Scientist: The target is ribosomal RNA large subunit methyltransferase H, a bacterial enzyme. Its sequence is: MLKANRLSIYAIGKIKKKWIREGINQYKKRMPDLIINESKSFNIDNIRVNNIIICLTEEGKSFSSTELTSLLLNFKNKKINFLIGDADGIPSDIKDKSHLLLSLSPLTFPHELARLILVEQIYRVISISNGSPYHRA

The starting design is an 82-residue minibinder: GEEEELEELEEALLDEGGEGVPDEASREIARLVSGDLFSPKMKLRILRAFVEHAREKEDPEQRRAILSAARRVAAEVRRLRQ

Predicted starting complex, target first:
Amino acid sequence: MLKANRLSIYAIGKIKKKWIREGINQYKKRMPDLIINESKSFNIDNIRVNNIIICLTEEGKSFSSTELTSLLLNFKNKKINFLIGDADGIPSDIKDKSHLLLSLSPLTFPHELARLILVEQIYRVISISNGSPYHRA
Amino acid sequence: GEEEELEELEEALLDEGGEGVPDEASREIARLVSGDLFSPKMKLRILRAFVEHAREKEDPEQRRAILSAARRVAAEVRRLRQ
Repeated sequence: MLKANRLSIYAIGKIKKKWIREGINQYKKRMPDLIINESKSFNIDNIRVNNIIICLTEEGKSFSSTELTSLLLNFKNKKINFLIGDADGIPSDIKDKSHLLLSLSPLTFPHELARLILVEQIYRVISISNGSPYHRA
Repeated sequence: GEEEELEELEEALLDEGGEGVPDEASREIARLVSGDLFSPKMKLRILRAFVEHAREKEDPEQRRAILSAARRVAAEVRRLRQ
């Protein structure tokens, strides 16, 4: 089963749009153990030991929510860290050190919206892994 | 309210013009809003973000692709309100 305490998001920059911060916070309340770290740059050395690093980039592989759930479960008990950049994306040297390049969609999302969508996808894969229904709003 | 906002955004998409919808990419974005993962209010904000994102693009090819996705999202939000 996927637990929120195994999952972290490392994001470049703060969300400026208030409504996006509010949307992220709604999901964060449902996953209080999910760590979301905002910084000016990635410090990959602090997160790499015995951890899985997944970079969100348009060149990555796309998965359905069920496929992504299965993939994440295959990492056993390792901590899984999602890296998401700002509008300039993720530096190539960081991508080269990652275990997986993930694309949320073939289309380019506005960068702040992509973070909201990532948080939602994490909630969705946790719900799938637990067999919990995802309630309609 | 939400109907008025949706009508505003639908009108904005008509004013942008253009034709041709990249079917597969646009459909994937519409799938993100088609379920109950986002509230109706959040779906409208996502739609507005795409419209605004398209207007910021100077490259016509990029703008057209984003508008195609926005139109698909708008159609799906309209369908869900029926």

Where on the target does it sit?

Colleague: On a surface formed by helical stretches around W19 to R30 and L113 to R124, with loops around S62 and from L104 to P110. The complexes are all modelled, so every binding outcome is a prediction rather than a measurement.

Scientist: The first step makes two swaps in a binder loop, D36S and F38T. Do they damage the interface?

Colleague: No, they likely benefit binding, and both enter the working design. F38 lies against target Y27 and L116, whereas T38 hydrogen-bonds to Y27. S36 grazes target Y134, where D36 has no steady partner. A small polar group may suit the tyrosine, but neither swap can take the credit alone.

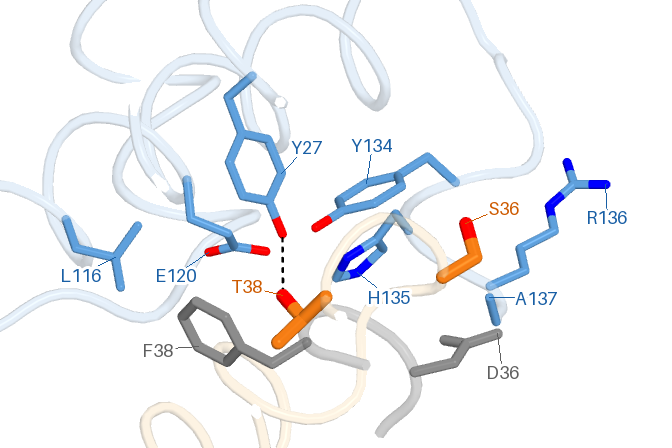
D36S and F38T near target Y27, L116 and Y134, with old side chains gray, new ones orange and target residues blue. These views use one predicted model apiece and draw its polar contacts as dashes; the text counts only contacts that most of the models share.

Scientist: Does H53E, in the binder's third helix, strengthen its hold?

Colleague: No, predicted binding gets weaker, so H53 stays. The histidine hydrogen-bonds to the backbone of target T108 and rests against T108, F109 and P110. Glutamate only brushes P110. It has no ring and normally cannot donate a hydrogen bond, which may explain the loss.

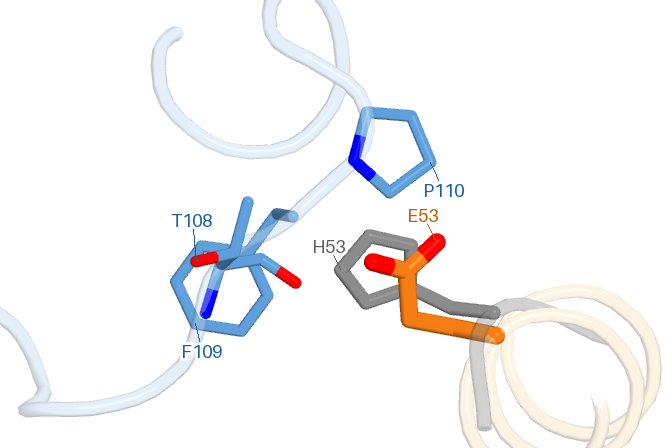
H53E beside target T108, F109 and P110.

Scientist: True or false: R31N, in the second helix, makes a weaker binder.

Colleague: False, it is predicted to become much stronger, and N31 is kept. Both residues make a backbone hydrogen bond to target R124, but asparagine also nestles against it. Removing a positive charge beside that arginine plausibly eases repulsion. Nearby, binder R27 gains a hydrogen bond to target S62, while binder E28 and L32 reach target L104 and L116.

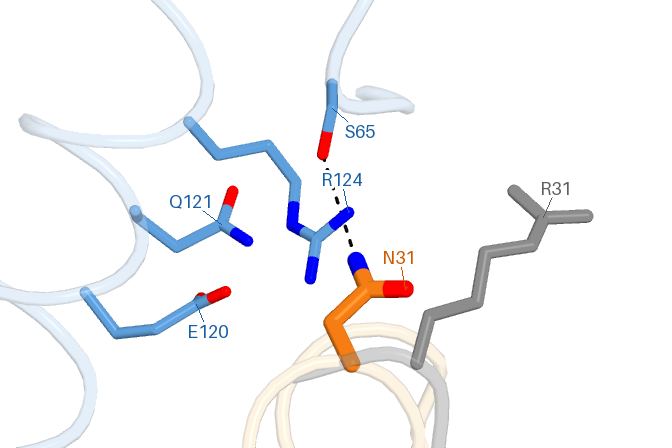
R31N with target S65, E120, Q121 and R124.

Scientist: Would H53I, together with I66L in the fourth helix, hurt the interface?

Colleague: Yes, binding likely suffers badly, and both are dropped. I53 keeps target P110 but loses F109, and L66 trades contact with target T108 for a faint touch on L107 and F109. The binder shifts, and its R27 loses the bond to target S62. The blame can't be divided between the swaps.

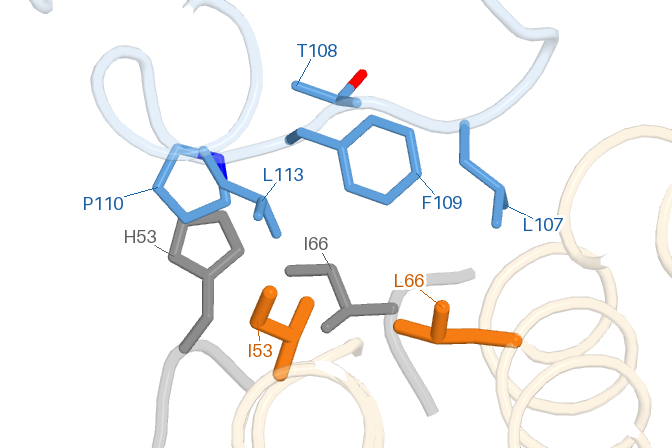
H53I and I66L near target L107, T108, F109 and P110.

Scientist: Does S26V, in the second helix, tighten the grip?

Colleague: Yes, predicted binding strengthens, and V26 joins the working design. S26 skims target L104 and S105, and valine has no steady contact, so the benefit looks indirect. Binder A25 gains a backbone hydrogen bond to target S105, and binder H53 bonds to T108, although binder R45 loses its salt bridge with target E22.

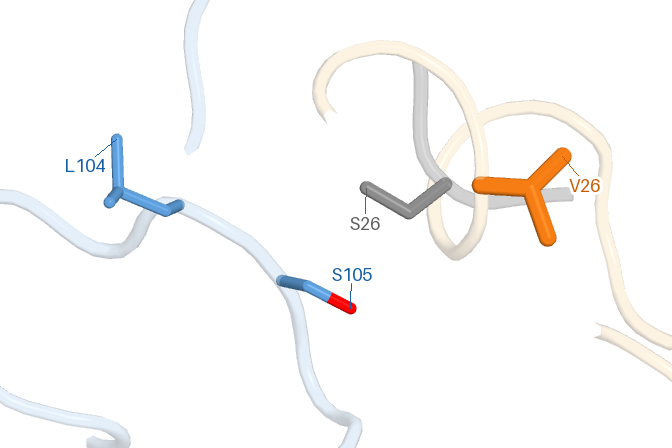
S26V near target L104 and S105.

Scientist: True or false: A25V, just next door, weakens binding.

Colleague: True, the prediction is far weaker, so A25 remains. Alanine tucks against target P106 and L107. Valine keeps P106 and the backbone bond to S105 but loses L107. I infer that a branched side chain is too bulky to sit so close to this loop.

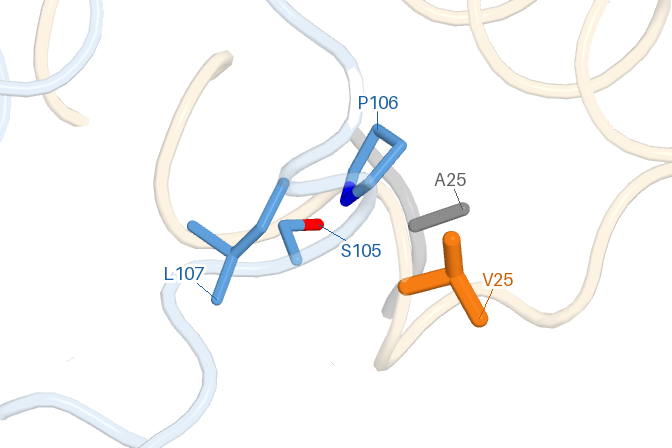
A25V against target S105, P106 and L107.

Scientist: Can you tell me whether L32H, also in the second helix, damages the interface?

Colleague: Yes, binding likely suffers severely, and L32 stays. Leucine lies against target L116 and E120. Histidine hydrogen-bonds to target S65, E120 and R124 but leaves L116. The binder moves, breaking the bonds from its A25 and R27 to target S105 and S62. The new polar contacts apparently cannot repay the lost hydrophobic fit.

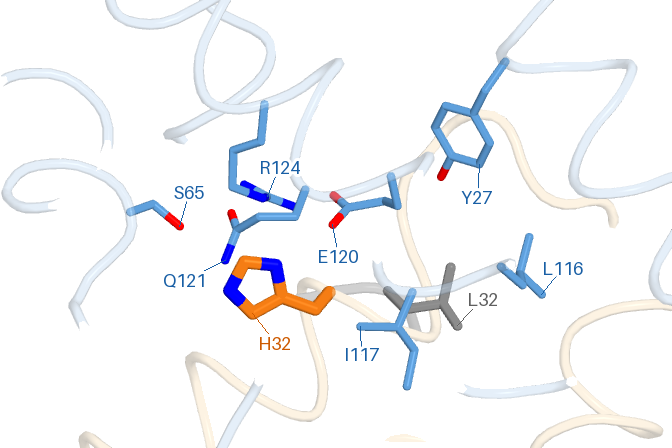
L32H among target S65, L116, E120 and R124.

Scientist: Does T38N in the loop, paired with A49E in the third helix, improve the hold?

Colleague: No, predicted binding gets much weaker, and neither is kept. N38 preserves the hydrogen bond to target Y27 and leans on it. E49 still meets target W19, as alanine does, and adds P110 and a salt bridge with K17. Binder A25 loses target L107, but the contacts don't really explain so large a drop or show which swap causes it.

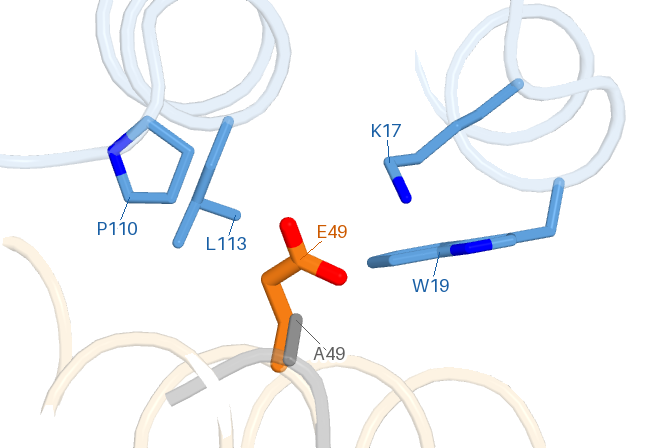
A49E with target K17, W19 and P110.

Scientist: True or false: H53L makes the binder weaker.

Colleague: True, it is expected to be far weaker, so histidine remains. Leucine touches target P110 but gives up F109 and the hydrogen bonds to T108. Glutamate and isoleucine also retain only P110, which suggests this spot favors a flat ring that can hydrogen-bond as well.

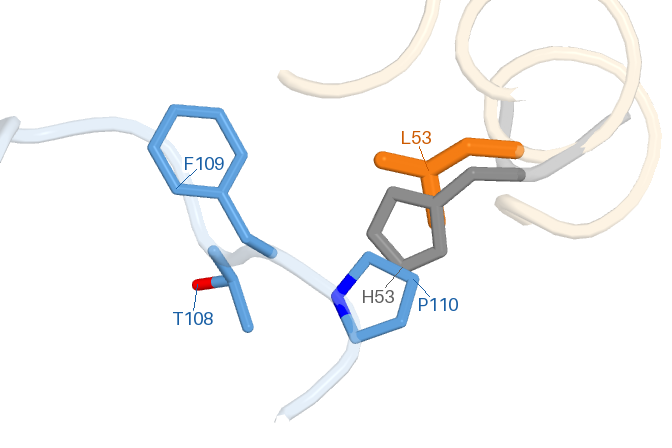
H53L beside target T108, F109 and P110.

Scientist: Does A25I harm the interface?

Colleague: Yes, binding likely suffers greatly, and the swap is discarded. Isoleucine keeps target P106 but loses both L107 and the backbone bond to S105. Binder R27 also lets go of target S62, F63 and S64. As with valine, extra bulk seems to disturb the close fit.

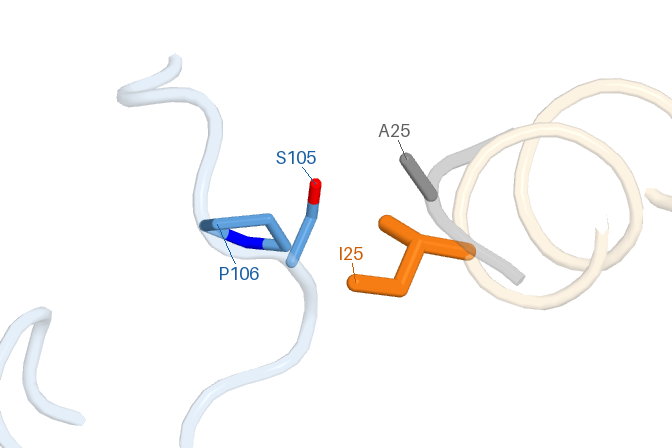
A25I near target S105 and P106, with the old binder laid onto the new pose.

Scientist: Does L37M, in the binder's loop, strengthen binding?

Colleague: No, it gets much weaker in the prediction, so L37 stays. Methionine keeps leucine's contacts with target Y27, R30 and Y123 and adds Q26. The losses lie elsewhere: binder A25 leaves target L107, and binder R27 loses its bonds to S62 and F63. Perhaps a different shape here changes how the second helix sits.

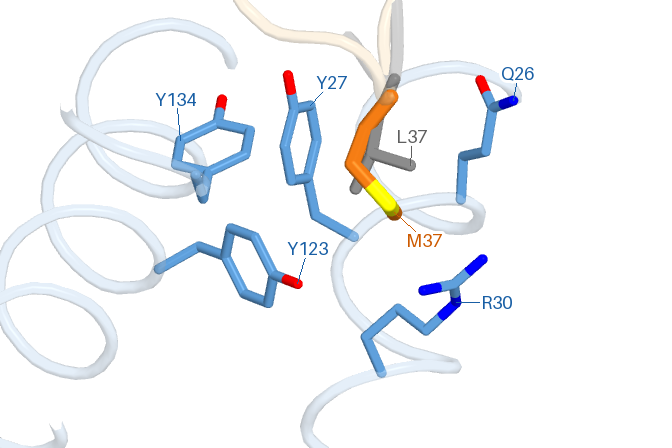
L37M among target Q26, Y27, R30 and Y123.

Scientist: True or false: A25S with E28L, both in the second helix, weakens the binder.

Colleague: True, it is predicted to be much weaker, and both are left behind. S25 hydrogen-bonds to target S105 and touches L107 but loses P106. L28 meets target L104 and Q121, just as glutamate does. Binder R27 again loses its bonds to target S62 and F63, and either swap could be responsible.

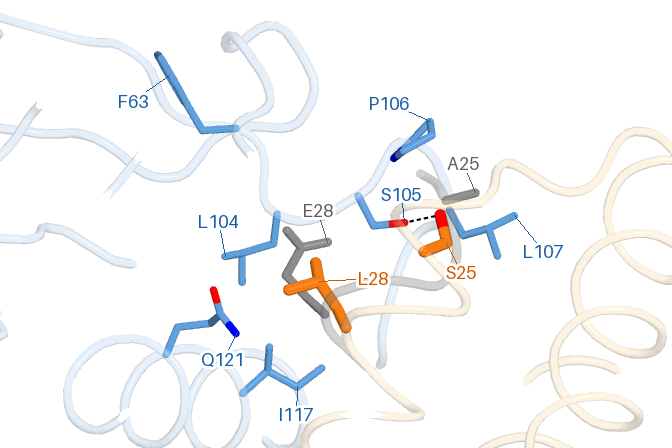
A25S and E28L near target L104, S105, P106, L107 and Q121.

Scientist: Would L37F damage the interface?

Colleague: Yes, binding likely suffers heavily, so leucine is retained. Phenylalanine keeps target Y27, R30 and Y123 and also reaches Y134, so the contacts don't explain the result. Since methionine also fares poorly, leucine's particular shape may matter more than extra reach.

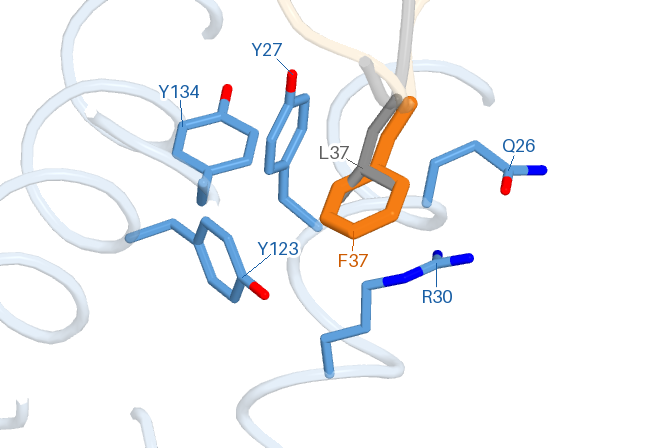
L37F among target Y27, R30, Y123 and Y134.

Scientist: Does I46Q, in the third helix, give a firmer hold?

Colleague: No, predicted binding is far weaker, and I46 stays. Isoleucine sits against target W19 and L113. With glutamine, the binder can't be placed reliably, so the new contacts are unknown. A polar amide is plausibly a poor partner for that hydrophobic patch.

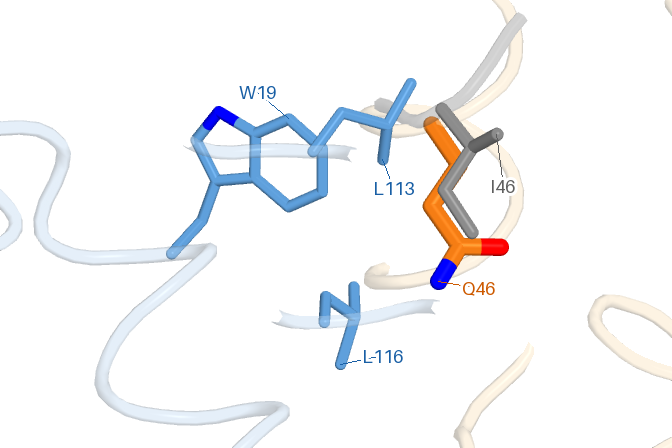
I46Q near target W19, L113 and L116.

Scientist: True or false: F50M, a turn along that helix, makes a weaker binder.

Colleague: False, it is predicted to become stronger, and M50 goes into the working design. Phenylalanine presses against target F109 and L113, while methionine touches them only lightly. Meanwhile, binder L32 gains target I117. A slimmer, flexible side chain may let the neighboring helix settle better.

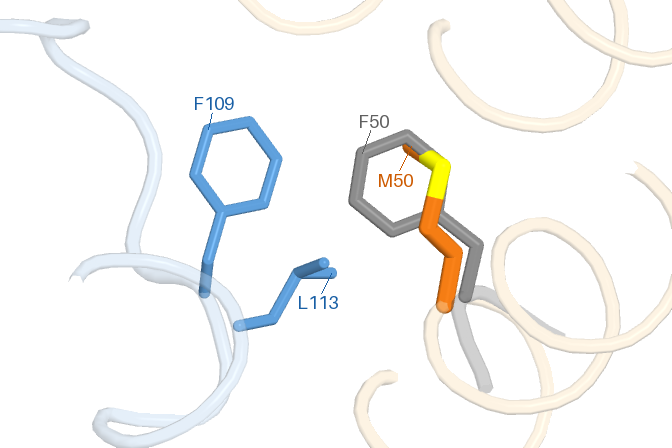
F50M beside target F109 and L113.

Scientist: Is K57L, in the loop after the third helix, damaging?

Colleague: No, binding likely holds, but without a gain K57 is kept. Lysine hydrogen-bonds to target T108, while leucine finds no steady partner. Binder H53 also loses a bond to T108, and binder L32 loses target I117, while binder I66 gains F109. The lysine's bond seems dispensable.

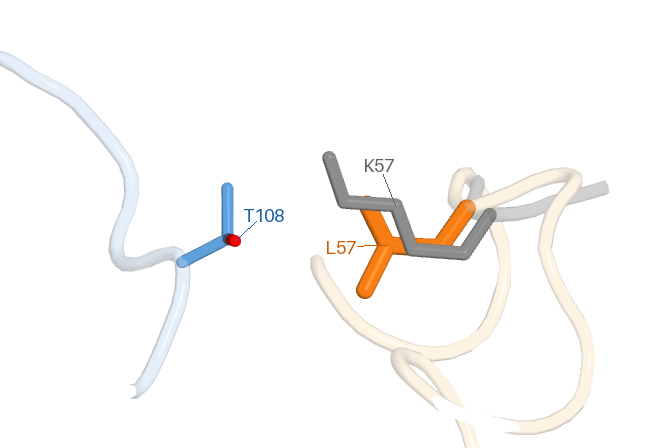
K57L near target T108.

Scientist: Does K57I strengthen the hold?

Colleague: No, predicted binding stays roughly where it is, and the working design is unchanged. Isoleucine makes no lasting contact either, and the same losses follow, with binder I66 now reaching target L107. The position appears tolerant, perhaps because it lies at the interface's edge.

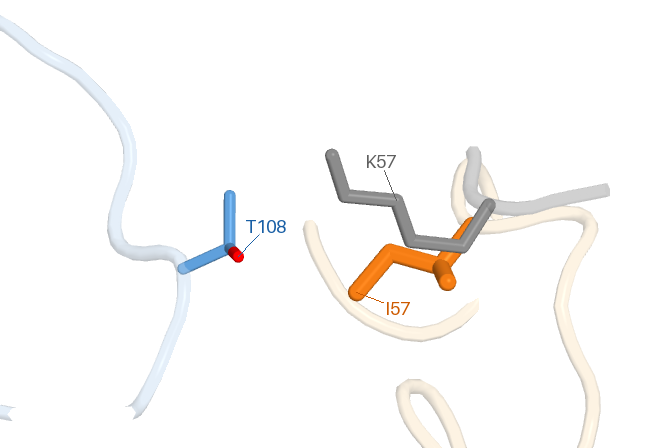
K57I near target T108.

Scientist: True or false: R45E, in the third helix, weakens binding.

Colleague: False; predicted binding barely shifts, and R45 stays. In the working design, arginine lies against target W19 and once more forms a salt bridge with E22. Glutamate loses the bridge but keeps W19, and binder L32 slips off target I117. That even a charge reversal is tolerated suggests the bridge contributes little.

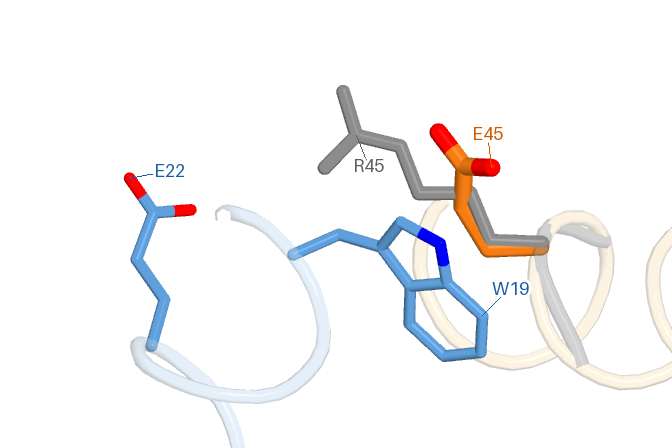
R45E with target W19 and E22.

Scientist: Do E28R and I46L together damage the interface?

Colleague: Yes, binding likely suffers a great deal, and neither is adopted. E28 rests against target Q121, while R28 also hydrogen-bonds to it and to the backbone of F63 and L104. L46 keeps target W19 and L113. However, binder A25 loses its bond to S105, and binder R27 its bonds to S62 and F63. R28 may displace its neighbor, but the swaps aren't tested separately.

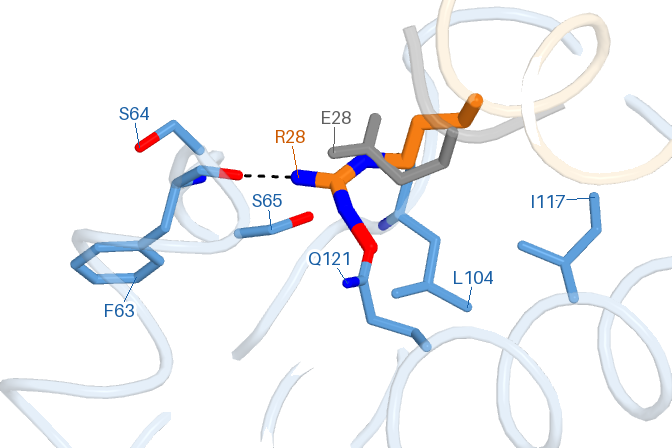
E28R among target F63, S64, L104 and Q121.

Scientist: Which design comes out best overall?

Colleague: The one carrying S26V, R31N, D36S, F38T and F50M. It is predicted to bind far better than the start, with a confidently modelled interface. Its sequence is: GEEEELEELEEALLDEGGEGVPDEAVREIANLVSGSLTSPKMKLRILRAMVEHAREKEDPEQRRAILSAARRVAAEVRRLRQ

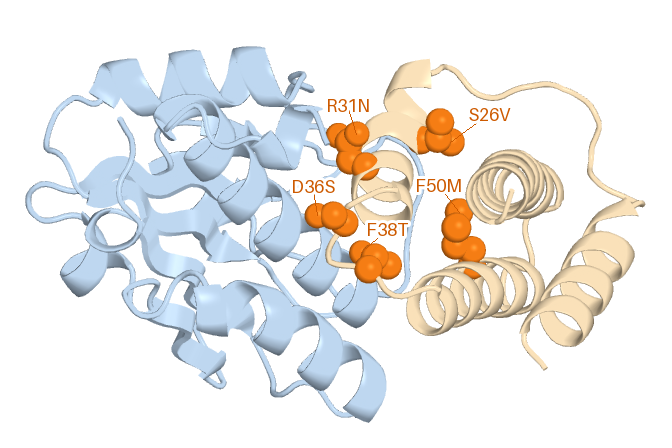
The whole final complex, with the target pale blue, the binder pale orange and side chains that differ from the start as orange spheres.

Scientist: So what does this target want from a binder?

Colleague: The predictions favor a hydrophobic center: binder I29 and L32 against the target helix bearing L113 to I117, I46 against W19 and L113, and L37 beside Y27, R30 and Y123. At binder position 50, flexible methionine is preferred to phenylalanine.

Around that center, they favor small A25 against target S105 to L107, H53 offering a ring and hydrogen bonds to T108 through P110, and neutral N31 beside R124. Binder R27's bonds to target S62 and F63 look worth protecting, since many weaker designs lose them. Valine is favored over serine at binder position 26, and S36 and T38 help as a pair, while positions 45 and 57 tolerate the swaps tried.

The things to avoid are bulk at binder position 25, polar replacements at 32 or 46, and giving up H53 or L37. Extra contacts are no guarantee either, as several swaps add them and still weaken predicted binding, often while the second helix loses its hold on the target's loops.